# A helical minibinder against a pentatricopeptide repeat protein

The site on this pentatricopeptide repeat-containing protein from Pentapetalae posed a problem of mixed chemistry. Its helices and loops presented aliphatic and aromatic side chains among polar and charged ones. A binder had to cover the greasy patches while leaving the polar groups either a partner or access to water.

Target sequence: MVSARNVFDKMRDRNVVSWTAMISRYVKGACYEDGLMVFLGMRQAGFRANQFGYGSALRACTGLRCFDVGKQGQGCIAKGRFDENLFVQSALVDFHSKCGKIEDGRCLFEEMSVRDLVSWNAMIGGYAVQGFADDSLRMFHLMMKEGECLNLWLNF

Starting binder, 63 residues long: SDALRRRRELVAENLRATQALLEFLLKRGDADPDDVREVQREIRKLKRVIAELDAEIAEADAN

In silico complex, binder last:
């Protein structure tokens, strides 16, 4: 936390792009607290997050299991009209599957026009961990079927 | 090679989700054996894909 704040405080150019890049870098490195603190700093500095900022902040909330903060972010996403963005949708599915009610994640998943591997993994793993093996198996079969039809798996 | 590492990360997460599914199917004791075998086969495939990606990453790093 402190070292991430010190690095950020020394940035020469702070705009939406640099804020978003910093958030993404910390979240990619599993430094979820640092990523969320940079996101909050961006908001406090008056910058409006884009879809990548919100998506990365949600991944940070998911990693920290911070349900209340993630729900506030979801509300901001809806107000900003990012709720149909596929990157944000995938992050919301993952967030609800791990931190919230799996049923909320399933509803979001079923409304996605294109489903990515992150959202499939969230549903399969989320159901399995919560003891809903039949639902997890159904999702597994659907993923296998769609993967063959859409070449979603890596066949190398 | 950042693309290769990203791809490996996604496959590894898919493997963990599929392993979680297998664990709970086995705990139930009433799972259809065909479903268990299908899930086990997918786990083996995913492990092979990861090994291939690891080899590609190692070759890219050496060059």
């Amino acid at each position: 936390m402190v070292s991430a704040r010190n690095v950020f405080d020394k940035m020469r150019d702070r705009n939406v792009v640099s804020w978003t890049a910093m958030i993404s870098r910390y979240v990619k490195g599993a430094c979820y607290e640092d990523g969320l603190m940079v996101f909050l700093g961006m908001r406090q500095a008056g910058f409006r997050a884009n879809q990548f900022g919100y998506g990365s902040a949600l991944r940070a909330c998911t990693g920290l299991r911070c349900f209340d903060v993630g729900k506030q972010g979801q509300g901001c996403i809806a107000k900003g009209r990012f709720d149909e963005n596929l990157f944000v949708q995938s992050a919301l599915v993952d967030f609800h599957s791990k931190c919230g009610k799996i049923e909320d994640g399933r509803c979001l998943f079923e409304e996605m026009s294109v489903r990515d591997l992150v959202s499939w993994n969230a549903m399969i793993g989320g159901y399995a961990v919560q003891g809903f093996a039949d639902d997890s198996l159904r999702m597994f079969h659907l993923m296998m079927k769609e993967g063959e039809c859409l070449n979603l798996w890596l066949n190398f | 090679s950042d693309a290769l590492r990203r791809r490996r990360e996604l496959v590894a997460e898919n493997l963990r989700a599929t392993q979680a599914l297998l664990e709970f199917l086995l705990k139930r004791g009433d799972a259809d054996p065909d479903d268990v075998r299908e899930v086990q086969r997918e786990i083996r495939k995913l492990k092979r894909v990861i090994a291939e990606l690891d080899a590609e990453i190692a070759e890219a790093d050496a060059n």

All structures and binding effects were computed, not measured. Each mutant was compared with the working design, meaning the best design up to that point. Target residues are labelled as such, and all others belong to the binder.

In the starting model, binder helix 1 ran from R7, against target F156, past N14, A17, L21, F24 and L25 to R28, paired with target D134. Helix 2 laid D35, E38, V39 and E42 along target L137, F140, H141 and M144.

## Charged side chains along the two helices

Following E38->R, the complex showed impaired predicted binding. E38, on helix 2, had rested against target F140 and hydrogen-bonded to target H141, whereas the arginine mutant could not be placed reliably on the target. The longer side chain, the reversed charge or both may have suited this spot poorly. The starting sequence remained the working design.

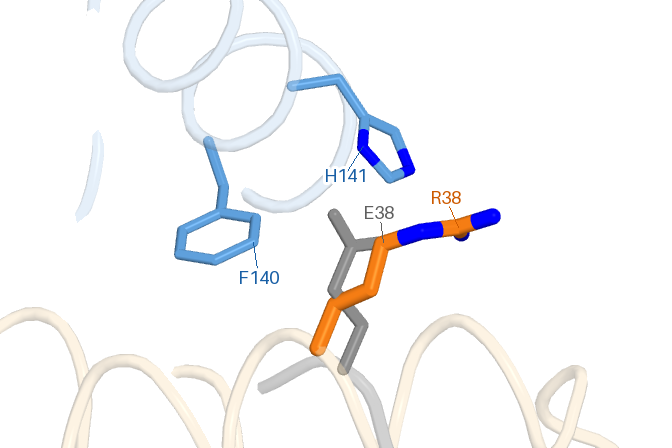
E38->R beside target F140 and H141, with the old side chain in gray, the new one in orange and target residues in blue. Dashes in these pictures mark polar contacts in a single prediction; the discussion ignores those that don't recur across predictions.

The complex between the target and the E56->H mutant was predicted to hold about as tightly as that of the working design. Neither side chain made a lasting target contact from this position late in helix 2, which probably explained why the charge could go. The change was not kept.

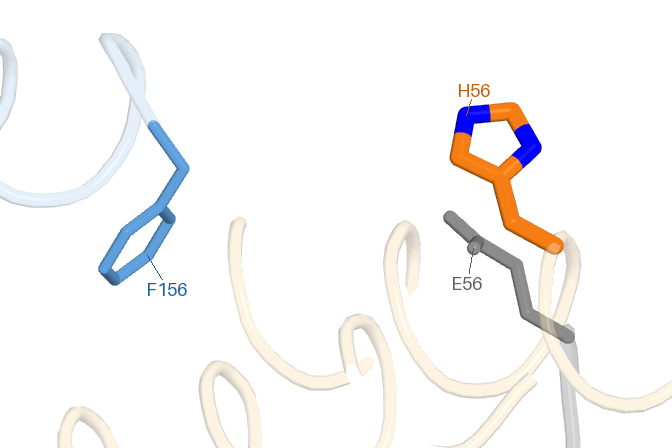
E56->H, shown with target F156.

There was reason to expect that R28->W made binding far weaker. R28, on helix 1, had formed a salt bridge with target D134, and the mutant gave no dependable bound arrangement. A bulky, neutral indole cannot balance a carboxylate's charge, so loss of the ion pair was a plausible cause, although the ring's size could also have mattered. R28 stayed.

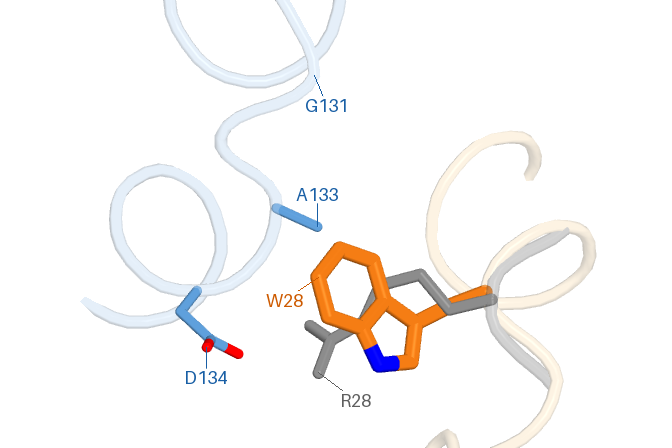
R28->W laid onto the earlier design's pose, near target G131, A133 and D134.

R7->F in the binder was expected to lower affinity for the target. R7 had lain against target F156, a loop residue at the end of the chain. Two phenyl rings might have seemed a natural pair, but the mutant's placement was uncertain. Perhaps a rigid hydrophobic ring fitted this edge less well than a flexible polar chain. The change was dropped.

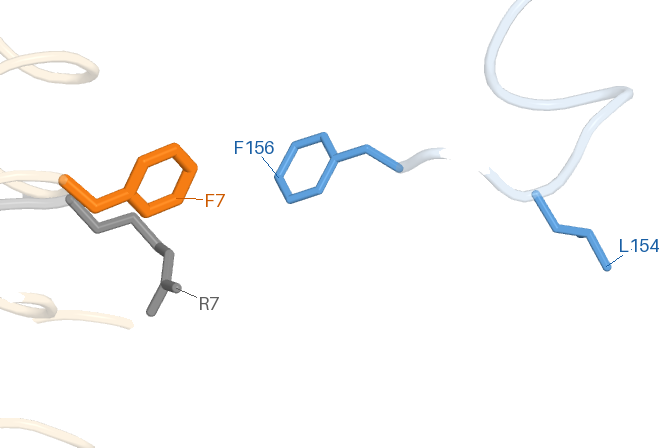
R7->F near target L154 and F156.

Had E38->Q gone ahead, the working design would have been roughly matched in predicted binding. Glutamine still leaned on target F140 but lacked the hydrogen bond to target H141. Read alongside the arginine mutant, this suggested that neither that bond nor the negative charge was essential, provided a neutral side chain of similar size covered the ring. E38 was retained.

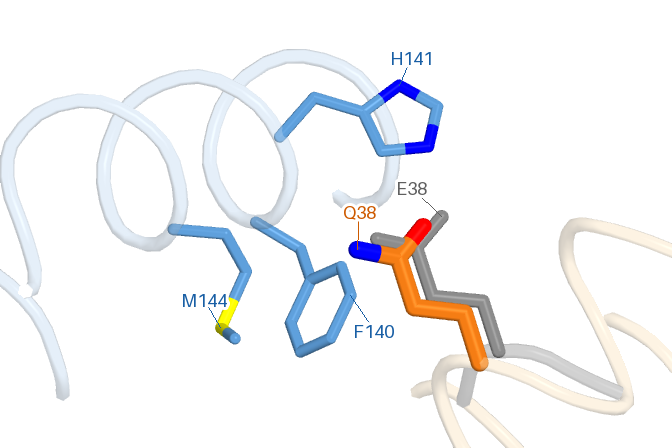
E38->Q with target F140, H141 and M144.

Following E52->R, modelled binding was essentially unchanged. Neither residue engaged the target steadily from this part of helix 2, so the charge reversal had no obvious partner to disturb. Elsewhere, F24 lost its contact with target G131 at no evident cost. The change was set aside.

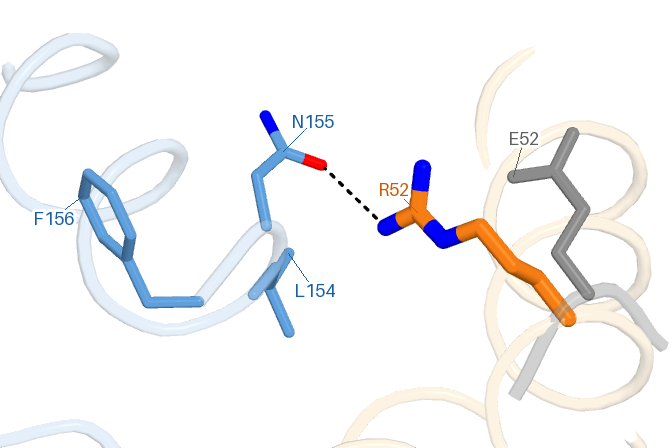
E52->R, shown with target L154, N155 and F156.

The D35->S mutant was predicted to bind the target less tightly than the working design. D35, on helix 2, had sat against target L137 and hydrogen-bonded to target H141. Serine may have been too short to fill the same space, but without a trustworthy model of the mutant complex, the cause remained open. D35 stayed.

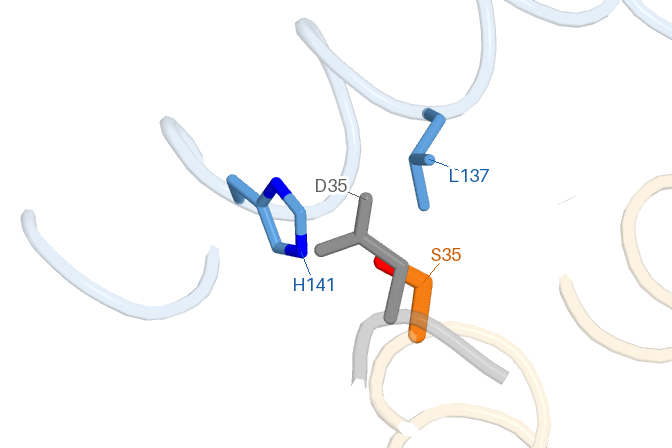
D35->S beside target L137 and H141.

## The hydrophobic centre and the periphery

There was reason to expect much weaker binding from L21->F. L21 occupied the middle of helix 1's contact face, nestled among target I124, S136, L137 and F140. With phenylalanine, no convincing docked structure emerged. Both residues are hydrophobic, so the likely problem was shape: a broad, flat ring in a space suited to leucine. The change was rejected.

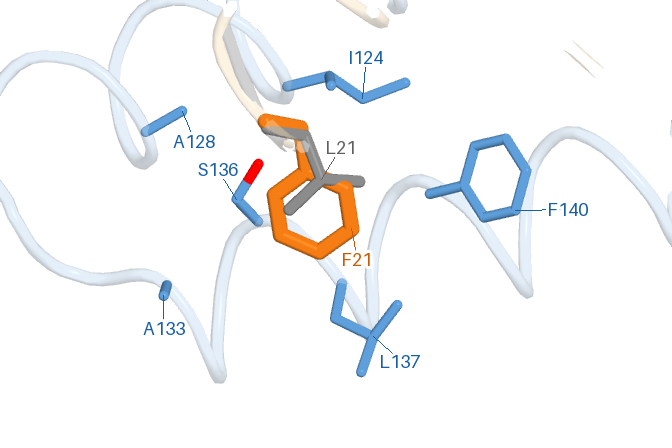
L21->F laid onto the earlier design's pose, among target I124, S136, L137 and F140.

R7->Q was expected to leave affinity about intact. Glutamine gave up the contact with target F156, and N14 lost its hydrogen bond to target N121. Arginine's contact therefore appeared dispensable, and the earlier penalty for phenylalanine probably came from what the ring introduced. The working design kept R7.

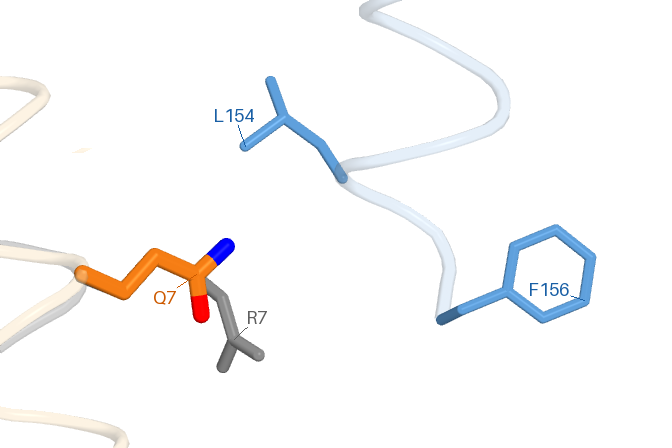
R7->Q near target L154 and F156.

If E52->D had been adopted, predicted binding would have stayed about level with the working design. The shorter acid, like glutamate and arginine before it, found no stable partner on the target. Position 52 seemed indifferent to these differences in length and charge, and it was left as glutamate.

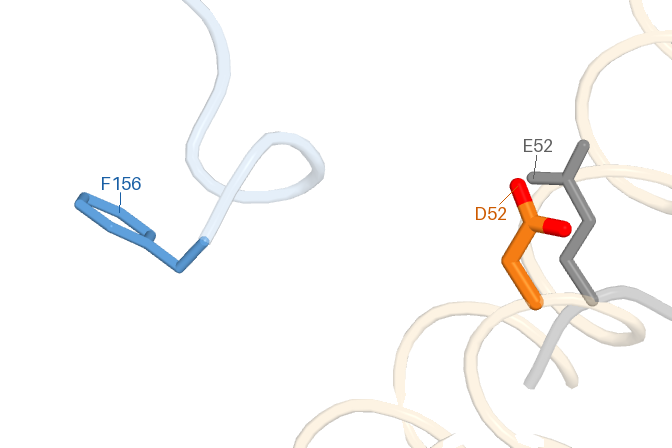
E52->D, shown with target F156.

## The early turns of helix 1

Following E13->D, the complex showed improved predicted binding. The change preserved the charge and shortened the side chain by a methylene group. Both acids only grazed target N121, and L21 lost its contact with target I124, so the contacts did not explain the gain. The D13 mutant became the working design.

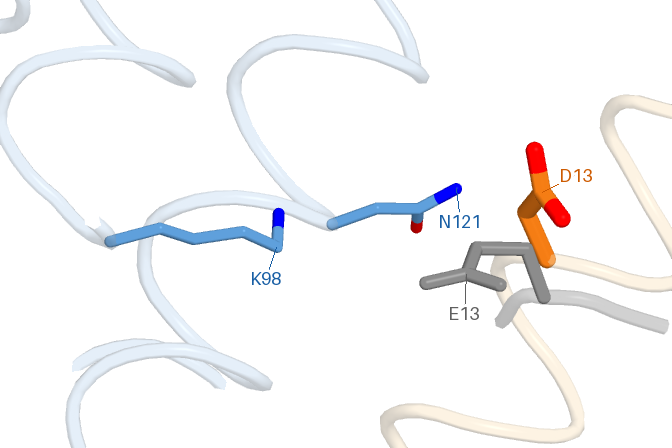
E13->D near target K98 and N121.

The complex with the A3->Y mutant was computed to be about as tight as that of the new working design. Alanine had made no sustained contact, while tyrosine just brushed target N155 and F156. Such a glancing approach probably buried too little surface to matter, and the change was not kept.

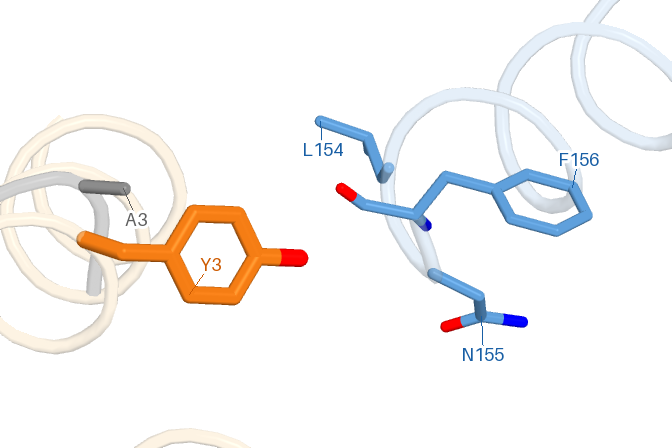
A3->Y with target L154, N155 and F156.

There was reason to expect that L10->W weakened binding greatly. L10 had made a backbone hydrogen bond to target N121, and the mutant had no well-defined position on the target. Tryptophan offers the same backbone groups, so its bulk may instead have kept the helix from approaching closely. L10 was retained.

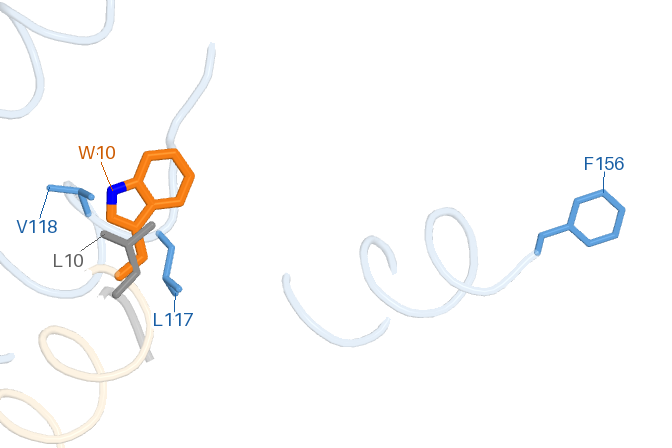
L10->W beside target L117, V118 and F156.

A3->K in the binder was expected to leave affinity much as it was. Lysine added reach and a positive charge but, like alanine, formed no persistent interaction with the target. Its amine presumably stayed in water. The change was set aside.

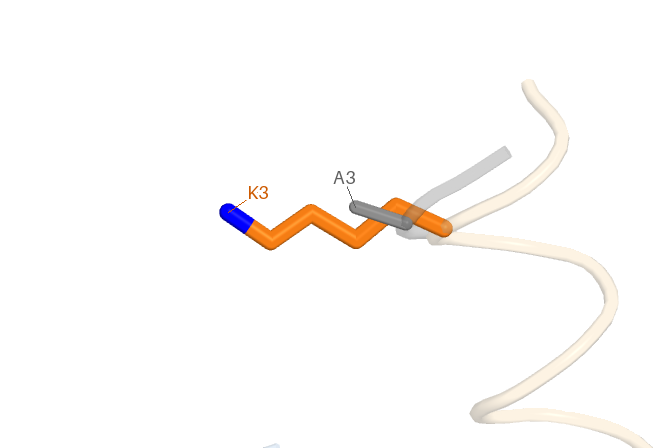
A3->K, with no target residue close enough to be drawn.

Had A3->W gone ahead, it would have roughly equalled the working design in predicted binding. Even this large ring gained no steady hold where alanine had none. Together with the tyrosine and lysine mutants, it indicated that position 3 lay outside the useful contact surface. A3 remained.

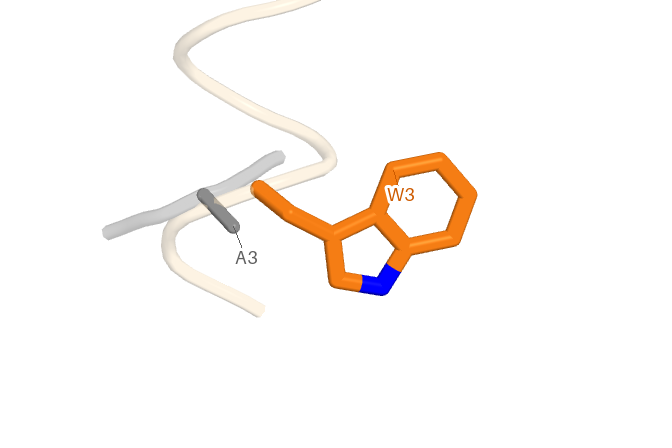
A3->W, with no target residue within drawing range.

Following V11->I, modelled binding improved. Valine had rested on target W153, whereas isoleucine made only light contact with target L117. The change kept a branched hydrophobic side chain and added a carbon. That may have subtly adjusted the fit, but the contacts alone did not account for the benefit. I11 joined D13 in the working design.

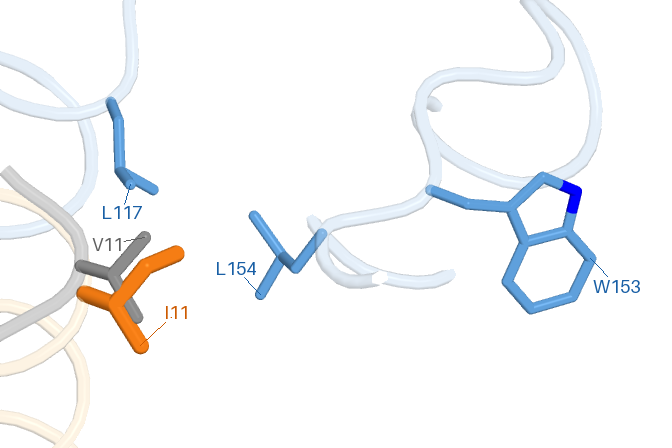
V11->I near target L117, W153 and L154.

## Around the target's G131 loop and the following helix

The F24->L mutant was predicted to bind more tightly than the working design. On helix 1, F24 had covered target A128, V129 and G131. Leucine kept target A128 and G131 and exchanged target V129 for A133. Farther along the helix, N14 gained a contact with target M143, while A17 lost one with target N121.

Alanine and glycine present a surface close to the backbone, and the smaller leucine may have let the helix settle against it more comfortably. The shifts elsewhere were consistent with such a reseating. L24 was carried forward with I11 and D13.

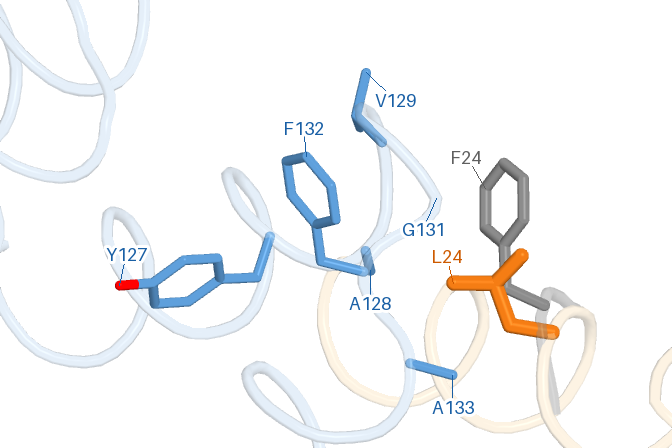
F24->L among target A128, V129, G131 and A133.

There was reason to expect that L25->I made binding neither stronger nor weaker. Leucine had pressed against target L137, while its isomer only skimmed target A133. R28 also gained a contact with target A133, which may have offset the loss. The working design kept L25.

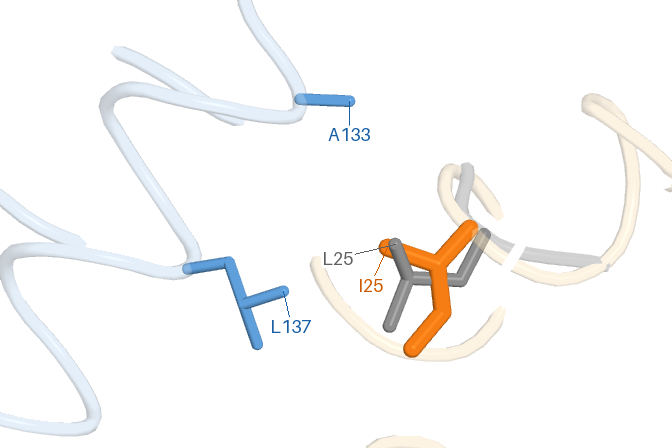
L25->I beside target A133 and L137.

D35->N was expected to leave affinity essentially intact. Asparagine preserved the contact with target L137 but not the hydrogen bond to target H141, and R6 came close to the likewise positive target R59. Asparagine is nearly the same shape as aspartate, so the earlier serine result more plausibly reflected lost bulk than lost charge or hydrogen bonding, although the two were tested in different working designs. The change was not adopted.

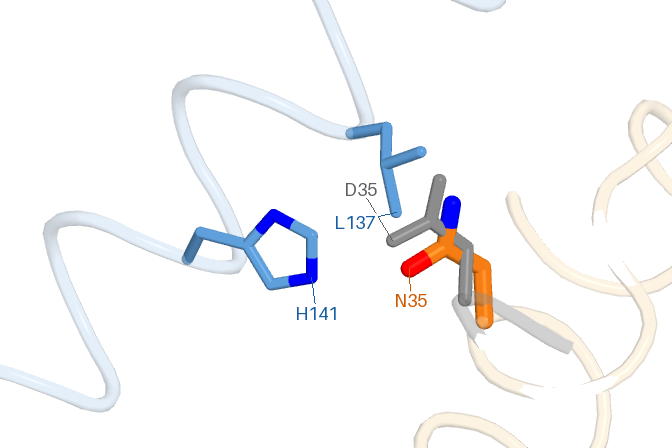
D35->N beside target L137 and H141.

## The whole interface

The best design overall was V11->I + E13->D + F24->L. Its predicted binding was far better than that of the starting design, and its interface was modelled with confidence.

Final binder sequence: SDALRRRRELIADNLRATQALLELLLKRGDADPDDVREVQREIRKLKRVIAELDAEIAEADAN

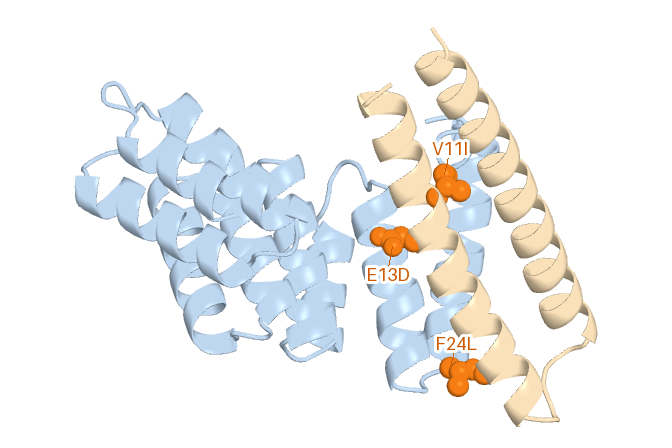
The final complex, with the target in pale blue, the binder in pale orange and the side chains from V11->I + E13->D + F24->L as orange spheres.

The predictions favored a compact, largely aliphatic face on helix 1. A17 met target I124, T18 met target F140, L21 lay against target S136, L137 and F140, and L24 covered target A128, G131 and A133. Leucine was preferred to phenylalanine at both 21 and 24, while position 25 accepted leucine or isoleucine. Isoleucine was favored over valine at 11, and aspartate over glutamate at 13, for reasons the contacts left unclear.

Polar interactions flanked this face. On one side, N14 and the backbone of L10 hydrogen-bonded to target N121. On the other, R28 paired with target D134, and a positive side chain there appeared worth preserving, although only tryptophan was tried in its place.

On helix 2, D35 covered target L137, while E38, V39 and E42 gathered around target F140, with E42 also reaching target M144. At 35 and 38, the predictions accepted either the acid or its matching amide, suggesting that size and fit mattered more than either individual hydrogen bond to target H141.

The predictions most strongly disfavored tryptophan at 10 or 28 and phenylalanine at 21. They also argued against phenylalanine at 7, serine at 35 and arginine at 38, and showed no benefit from the changes at the outlying positions 3, 52 and 56. Overall, they favored modest adjustments of shape that preserved a side chain's polarity or charge over added aromatic bulk.